Side-chain requirements of a minibinder for a tetratricopeptide repeat-like protein

The target, a tetratricopeptide repeat-like domain-containing protein from unclassified Elusimicrobiota, presented an extended, mostly helical site in which aromatic and aliphatic side chains lay beside charged ones. The problem for a 79-residue minibinder was to cover the nonpolar surface without crowding it or leaving buried polar groups unpaired. All structures here were computed, so every effect on binding is a prediction rather than a measurement.

Target sequence (possibly one domain of the protein): MRKGKNIYMGIIFTFCMVLLFLSQHKIRLSWQPSYPHFNELITEQNGLQDISGILMGFRCATADIAWVQLIQYSATDEDYSSTMDLLKPLTLRVVRIDPYFHEAYLFSSGILAWFKNVNRPDEAIELLQEGIRNNPKYWQLRLYLSAIVYKKAAKYSEMAALLEEAIQYPDCPSIIKGILANYYKSSREYGKAIDIWENLLTSNDLEYKDRAREQLLILENLTKGKINGAND

Starting binder: DDDDDELTLSDLYDLIPAYVIYILAKIFNDDDDEDDAEDVVEEYFKQQAKKKSDDGDADEEAIRLTNLFKRHRSLFEPF

In the starting model, the binder's first helix ran along the target from I71 past W114 and Y144 to Y183. Its second helix met the target's I175 and Y208, and the end of its third helix and the following loop lay against target residues 114–119. Each candidate was made from, and compared with, the parent sequence, meaning the best design up to that point. Changes always refer to the binder.

1. The first candidate carried Y19R+F79V. Y19, in the first helix, had rested on the target's W114, and F79, at the C-terminus, had grazed its K151. The pair was predicted to be helpful and became the parent sequence. R19 made no steady contact and V79 only brushed the target's Y150, but the binder's I23, I27 and F28 gained contacts with the target's A147, Y156 and L163, respectively. The helix may have settled better, although neither change could be credited alone.

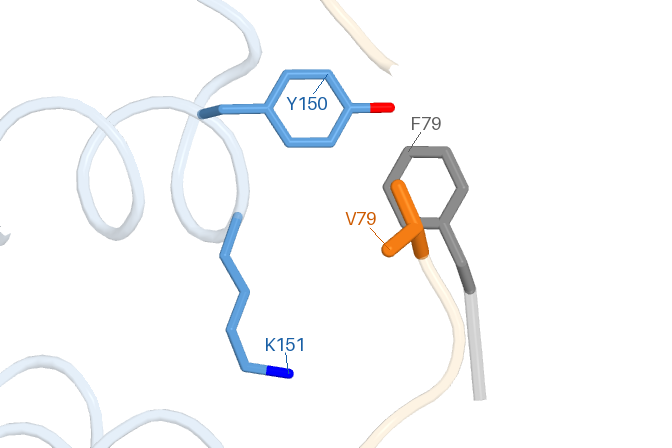
F79V beside the target's Y150 and K151, with the old side chain in gray, the new one in orange and target residues in blue. Dashes in these pictures mark polar contacts in a single prediction; a bond that most other predictions lack is treated as absent in the text.

2. V20W replaced a first-helix valine that lay against the target's L143 and Y144. This was predicted to be severely harmful. No reliable binding arrangement emerged, probably because an indole could not fit where the helix approached the target so closely.

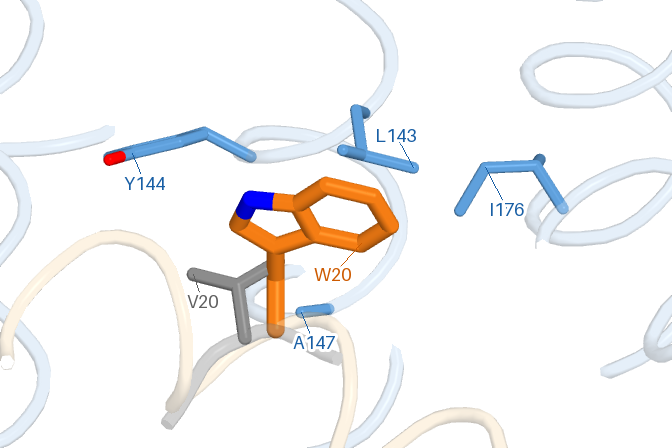
V20W, laid onto the earlier design's pose, with the target's L143, Y144, A147 and I176.

3. In L24N+L75M, the first-helix L24 had touched the target's L143, S146, A147, L163 and I179, while the third-helix L75 had touched Y80 and formed a backbone hydrogen bond with K116. The prediction was strongly harmful. M75 kept those interactions, whereas N24 hydrogen-bonded to the target's S146 but lost A147 and L163. An amide in this nonpolar pocket was the likelier cause, since one hydrogen bond seldom repays lost hydrophobic burial.

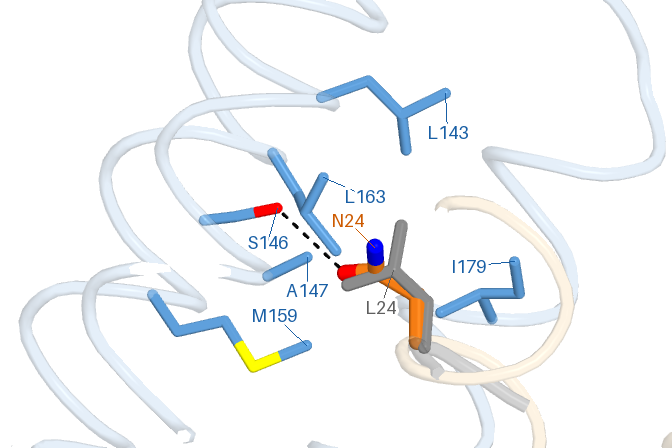
L24N among the target's L143, S146, A147, M159, L163 and I179.

4. L75F+F76H altered L75, beside the target's Y80 and K116, and the loop residue F76, which lay on the target's W114 and F115. Together they were predicted to be very harmful. F75 made only glancing contacts, H76 made no steady ones, and the binder's E77 lost its hydrogen bonds to the target's W114 and N119. The whole segment appeared to loosen.

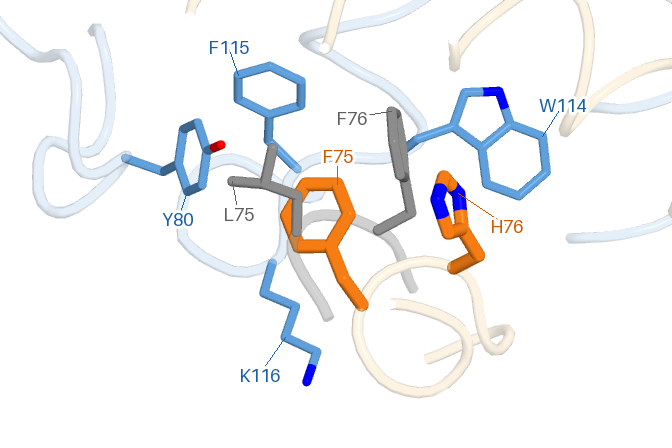
L75F+F76H with the target's Y80, W114, F115 and K116.

5. L7Y+V20L combined a change at L7, a loop residue that skimmed the target's Y80, with another at V20, against the target's L143 and Y144. A large harmful effect was predicted. The complex could not be modelled with confidence. Crowding at position 20 would agree with candidate 2, but L7Y could not be excluded.

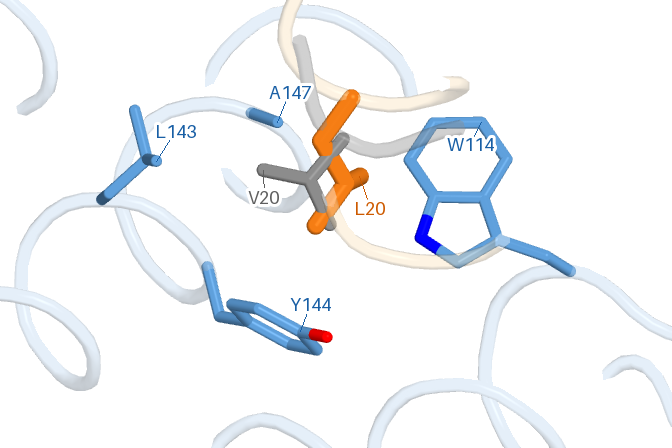
V20L with the target's W114, L143, Y144 and A147.

6. Y13N+P17W changed two first-helix residues: Y13 had hydrogen-bonded to the target's E103 and leaned on F107, while P17 had scarcely reached Y144. The combination was predicted to be harmless, with no gain, and was not kept. N13 retained the hydrogen bond but left F107, and W17 spread over the target's W139, Q140, L143 and Y144. Gains and losses may have cancelled.

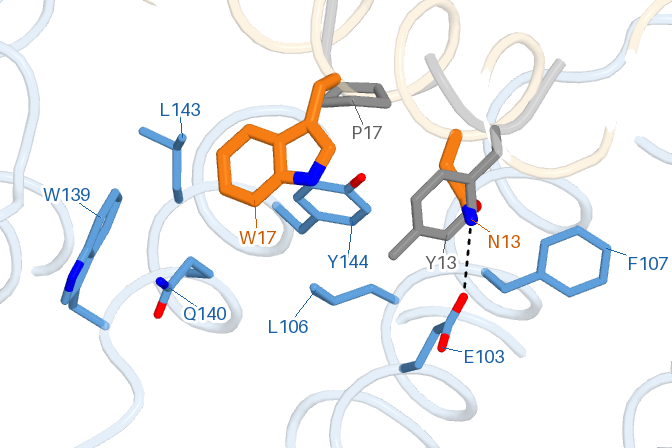
Y13N+P17W with the target's E103, L106, F107, W139, Q140, L143 and Y144.

7. F76I exchanged the ring resting on the target's W114 and F115 for a branched aliphatic group. On its own, it was predicted to be highly harmful. I76 hardly reached either ring, and the binder's L75 lost its backbone bond to the target's K116. Hydrophobicity alone therefore seemed insufficient, and the reach and flat face of phenylalanine probably held this segment in place.

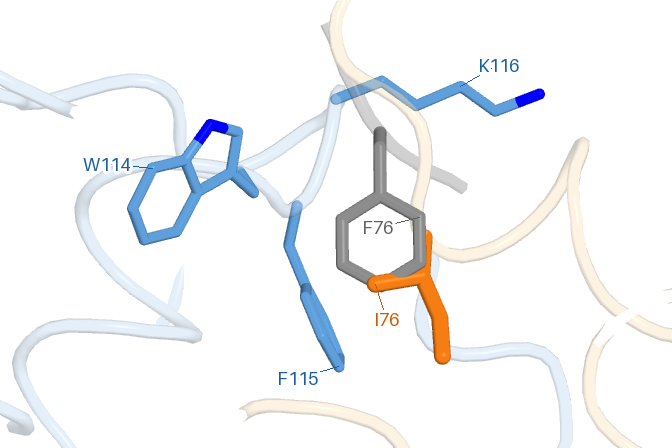
F76I with the target's W114, F115 and K116.

8. P17L replaced the proline that lightly touched the target's Y144. It was predicted to be harmless but no better, so the parent sequence stood. L17 lay against Y144 and hydrogen-bonded to it through the backbone, while the binder's I23, L24 and I27 each lost a contact. Together with candidate 6, this suggested that position 17 had room to spare but little to offer.

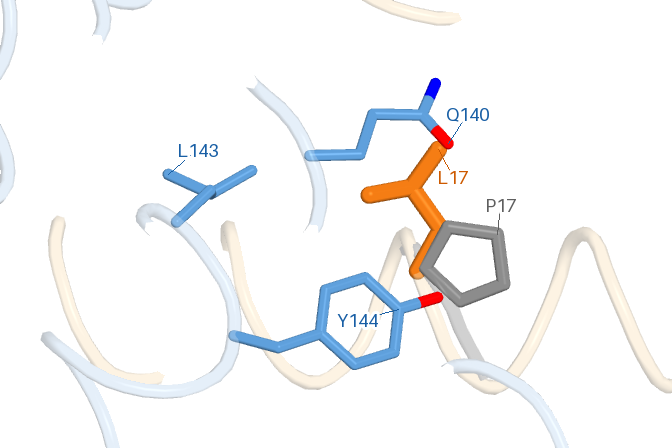
P17L with the target's Q140, L143 and Y144.

9. F76K+E77L altered both F76, on the target's W114 and F115, and its loop neighbor E77, which touched K116 and hydrogen-bonded to N119 and the backbone of W114. The models indicated a very harmful effect. K76 moved to the target's K116 and L77 to F115, and E77's hydrogen bonds were gone. Losing the ring may have been enough, given candidate 7, so the cost of E77L remained unknown.

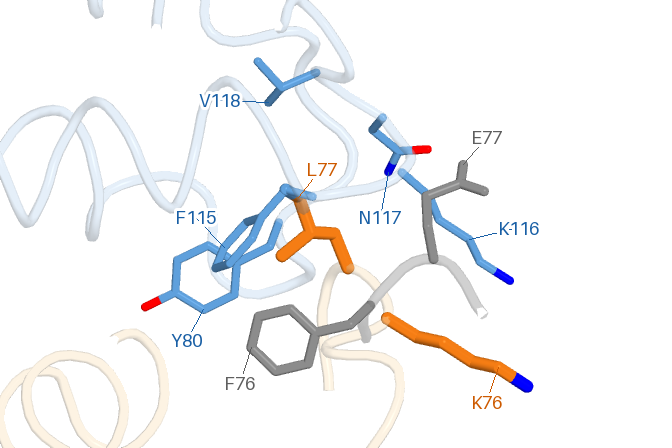
F76K+E77L, with the old binder laid onto the new pose, near the target's Y80, F115, K116, N117 and V118.

10. Q47R changed a second-helix glutamine that touched the target's I175. The change was predicted to be helpful and was carried into the parent sequence. R47 kept that contact, added the target's Y208 and formed salt bridges with D205 and E207. Arginine probably suited this spot because its long chain could lie on nonpolar surface while its charge reached two acids, one of them close to the binder's own acidic E43.

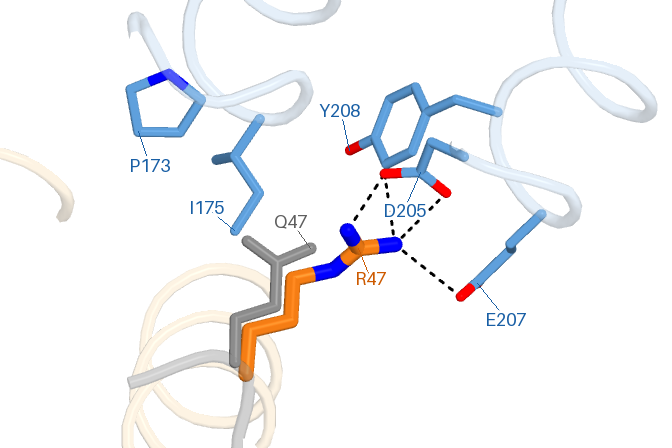
Q47R with the target's P173, I175, D205, E207 and Y208.

11. I23K+L24F changed adjacent first-helix residues: I23 had touched the target's W114, A147 and Y150, and L24 had occupied the pocket between L143 and I179. This candidate was predicted to be harmful. The binder adopted a different pose, with F24 near the target's Y80, F107 and F115 and K23 grazing E103 and F107. The added charge, the added bulk or both may have disfavored the original placement.

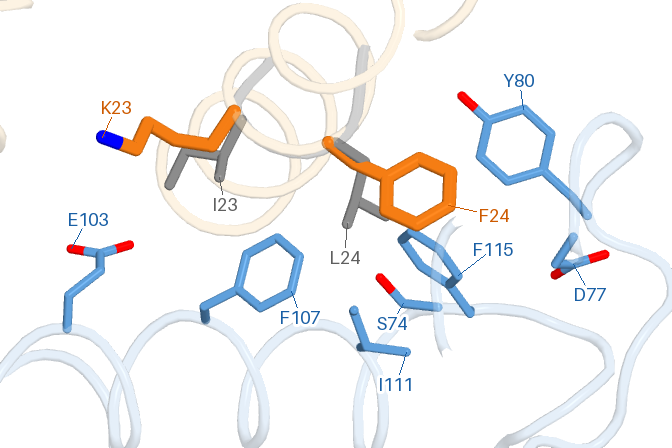
I23K+L24F, with the old binder laid onto the new pose, near the target's S74, D77, Y80, E103, F107, I111 and F115.

12. V40A+E43D shortened two second-helix side chains. V40 had brushed the target's I175 and I179, while E43 had touched I175, hydrogen-bonded to Y208 and formed a salt bridge with R211. The pair was predicted to be markedly harmful. A40 still grazed I175, but D43 held no steady contact, and the binder's R47 slipped off I175 and Y208. Aspartate probably had the charge without the reach, although V40A may have contributed.

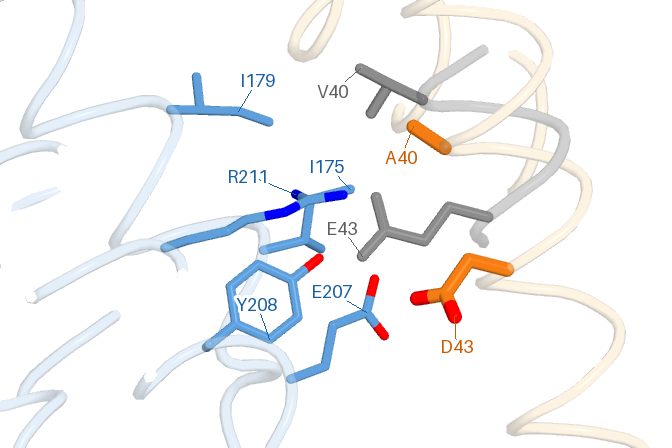
V40A+E43D with the target's I175, I179, E207, Y208 and R211.

13. I23M+F28Y changed I23, against the target's W114, A147 and Y150, and F28, which sat at the end of the first helix among target residues including M159, A160, L163, I179 and Y183. The predicted effect was strongly harmful. M23 retained only W114, and Y28 lost the target's Y156, A160 and L180. Poorer packing by methionine and a hydroxyl in nonpolar surroundings were both plausible causes.

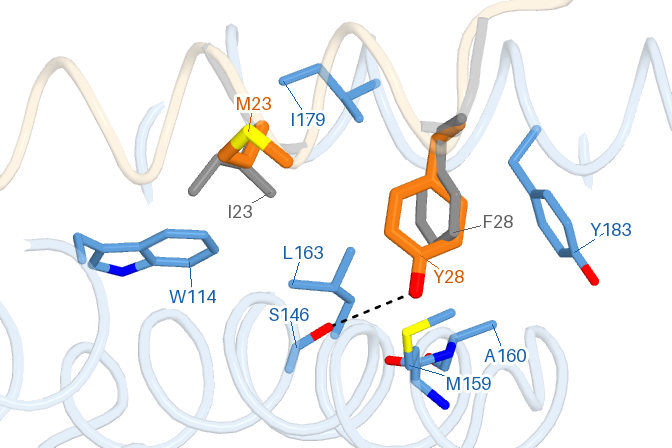
I23M+F28Y with the target's W114, S146, M159, A160, L163, I179 and Y183.

14. L24M+P78T replaced L24, in its pocket beside the target's L143, and P78, a loop residue just touching the target's Y150. These changes were predicted to be severely harmful. M24 traded L143 for M159, T78 had no stable partner, and the binder's I23 lost A147 and Y150. Such modest shifts did not fully explain the size of the effect, though leucine's shape or proline's rigidity may have mattered.

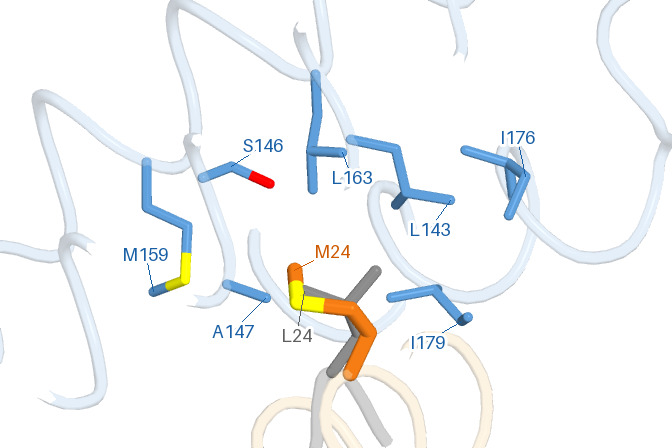
L24M with the target's L143, S146, A147, M159, L163, I176 and I179.

15. In Y13H+V20A, Y13 had engaged the target's E103 and F107, and V20 had touched its W114, L143, Y144 and A147. The candidate was predicted to be helpful and became the parent sequence. H13 preserved both the hydrogen bond and the ring packing. A20 touched only W114 and Y144, while the binder's R19 and P17 gained contacts with those two residues, respectively. A smaller side chain may have let the helix sit closer, consistent with candidates 2 and 5, but the two changes were not separated.

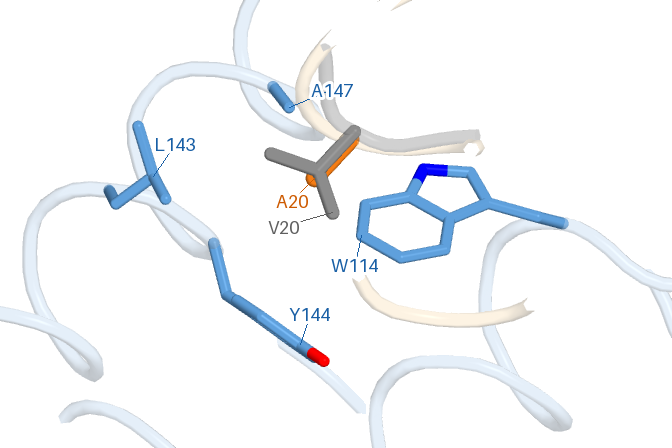
V20A with the target's W114, L143, Y144 and A147.

16. I23Q+L24Q placed amides at the two positions that together covered target residues including W114, L143, A147, Y150 and I179. The outcome was predicted to be very harmful. The pose changed, with Q23 on the target's F107 and Q24 hydrogen-bonded to the target's S74. Burying two polar groups at the original location was probably too costly.

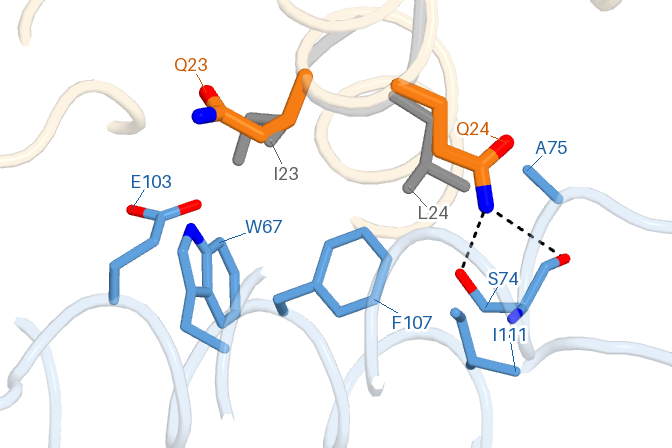
I23Q+L24Q, with the old binder laid onto the new pose, near the target's W67, S74, A75, E103, F107 and I111.

17. F28A+S74K removed the ring lying among the target's M159, A160, L163, I179 and Y183, and replaced a third-helix serine that had a backbone hydrogen bond with the target's K116. The pair was predicted to be harmless, offered no advantage and was not retained. K74 only grazed K116. A28 touched the target's I179, N182 and Y183 and hydrogen-bonded through its backbone to S186, while the binder's L24 and I27 gained M159 and Y183, respectively, perhaps in compensation.

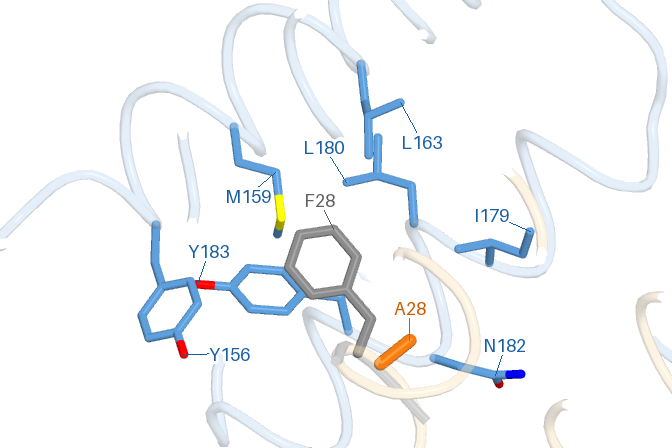
F28A with the target's Y156, M159, L163, I179, L180, N182 and Y183.

18. F28A alone took the same ring away from the target's M159, L163 and their neighbors. It too was predicted to be harmless, leaving the parent sequence unchanged. The same repacking appeared, implying that S74K had mattered little and that F28, despite its many contacts, was dispensable.

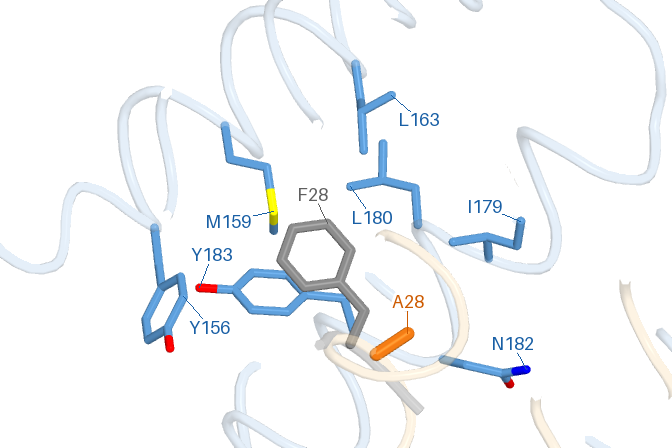
F28A as a single change, with the target's Y156, M159, L163, I179, L180, N182 and Y183.

The best design was candidate 15, which carried Y13H+Y19R+V20A+Q47R+F79V. It was predicted to be far better than the starting binder, and its interface was modelled with confidence.

Final binder: DDDDDELTLSDLHDLIPARAIYILAKIFNDDDDEDDAEDVVEEYFKRQAKKKSDDGDADEEAIRLTNLFKRHRSLFEPV

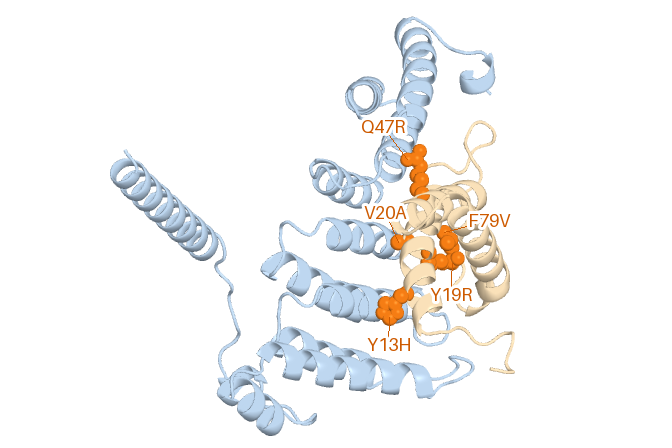
The final complex, with the target in pale blue, the binder in pale orange and side chains that differ from the start as orange spheres.

Along the binder's first helix, the predictions favored a small residue at position 20, facing the target's W114 and Y144, followed by branched aliphatic residues at 23 and 24 against the surface formed by L143, A147, Y150 and I179. Bulk at 20 was disfavored. So was every candidate that altered I23 or L24, even with methionine, although all of these carried two changes. At binder position 13, histidine or tyrosine could both hydrogen-bond to the target's E103 and cover F107. Position 17 tolerated larger side chains, and position 28 tolerated alanine, though tyrosine there remained suspect.

At the binder's C-terminus, the predictions favored phenylalanine at 76 against the target's W114 and F115, flanked by backbone hydrogen bonds from L75 and E77. Aliphatic or polar replacements at 76 were best avoided. On the second helix, they favored long side chains with complementary charges: glutamate rather than the shorter aspartate at 43, reaching the target's Y208 and R211, and arginine at 47, reaching its D205 and E207.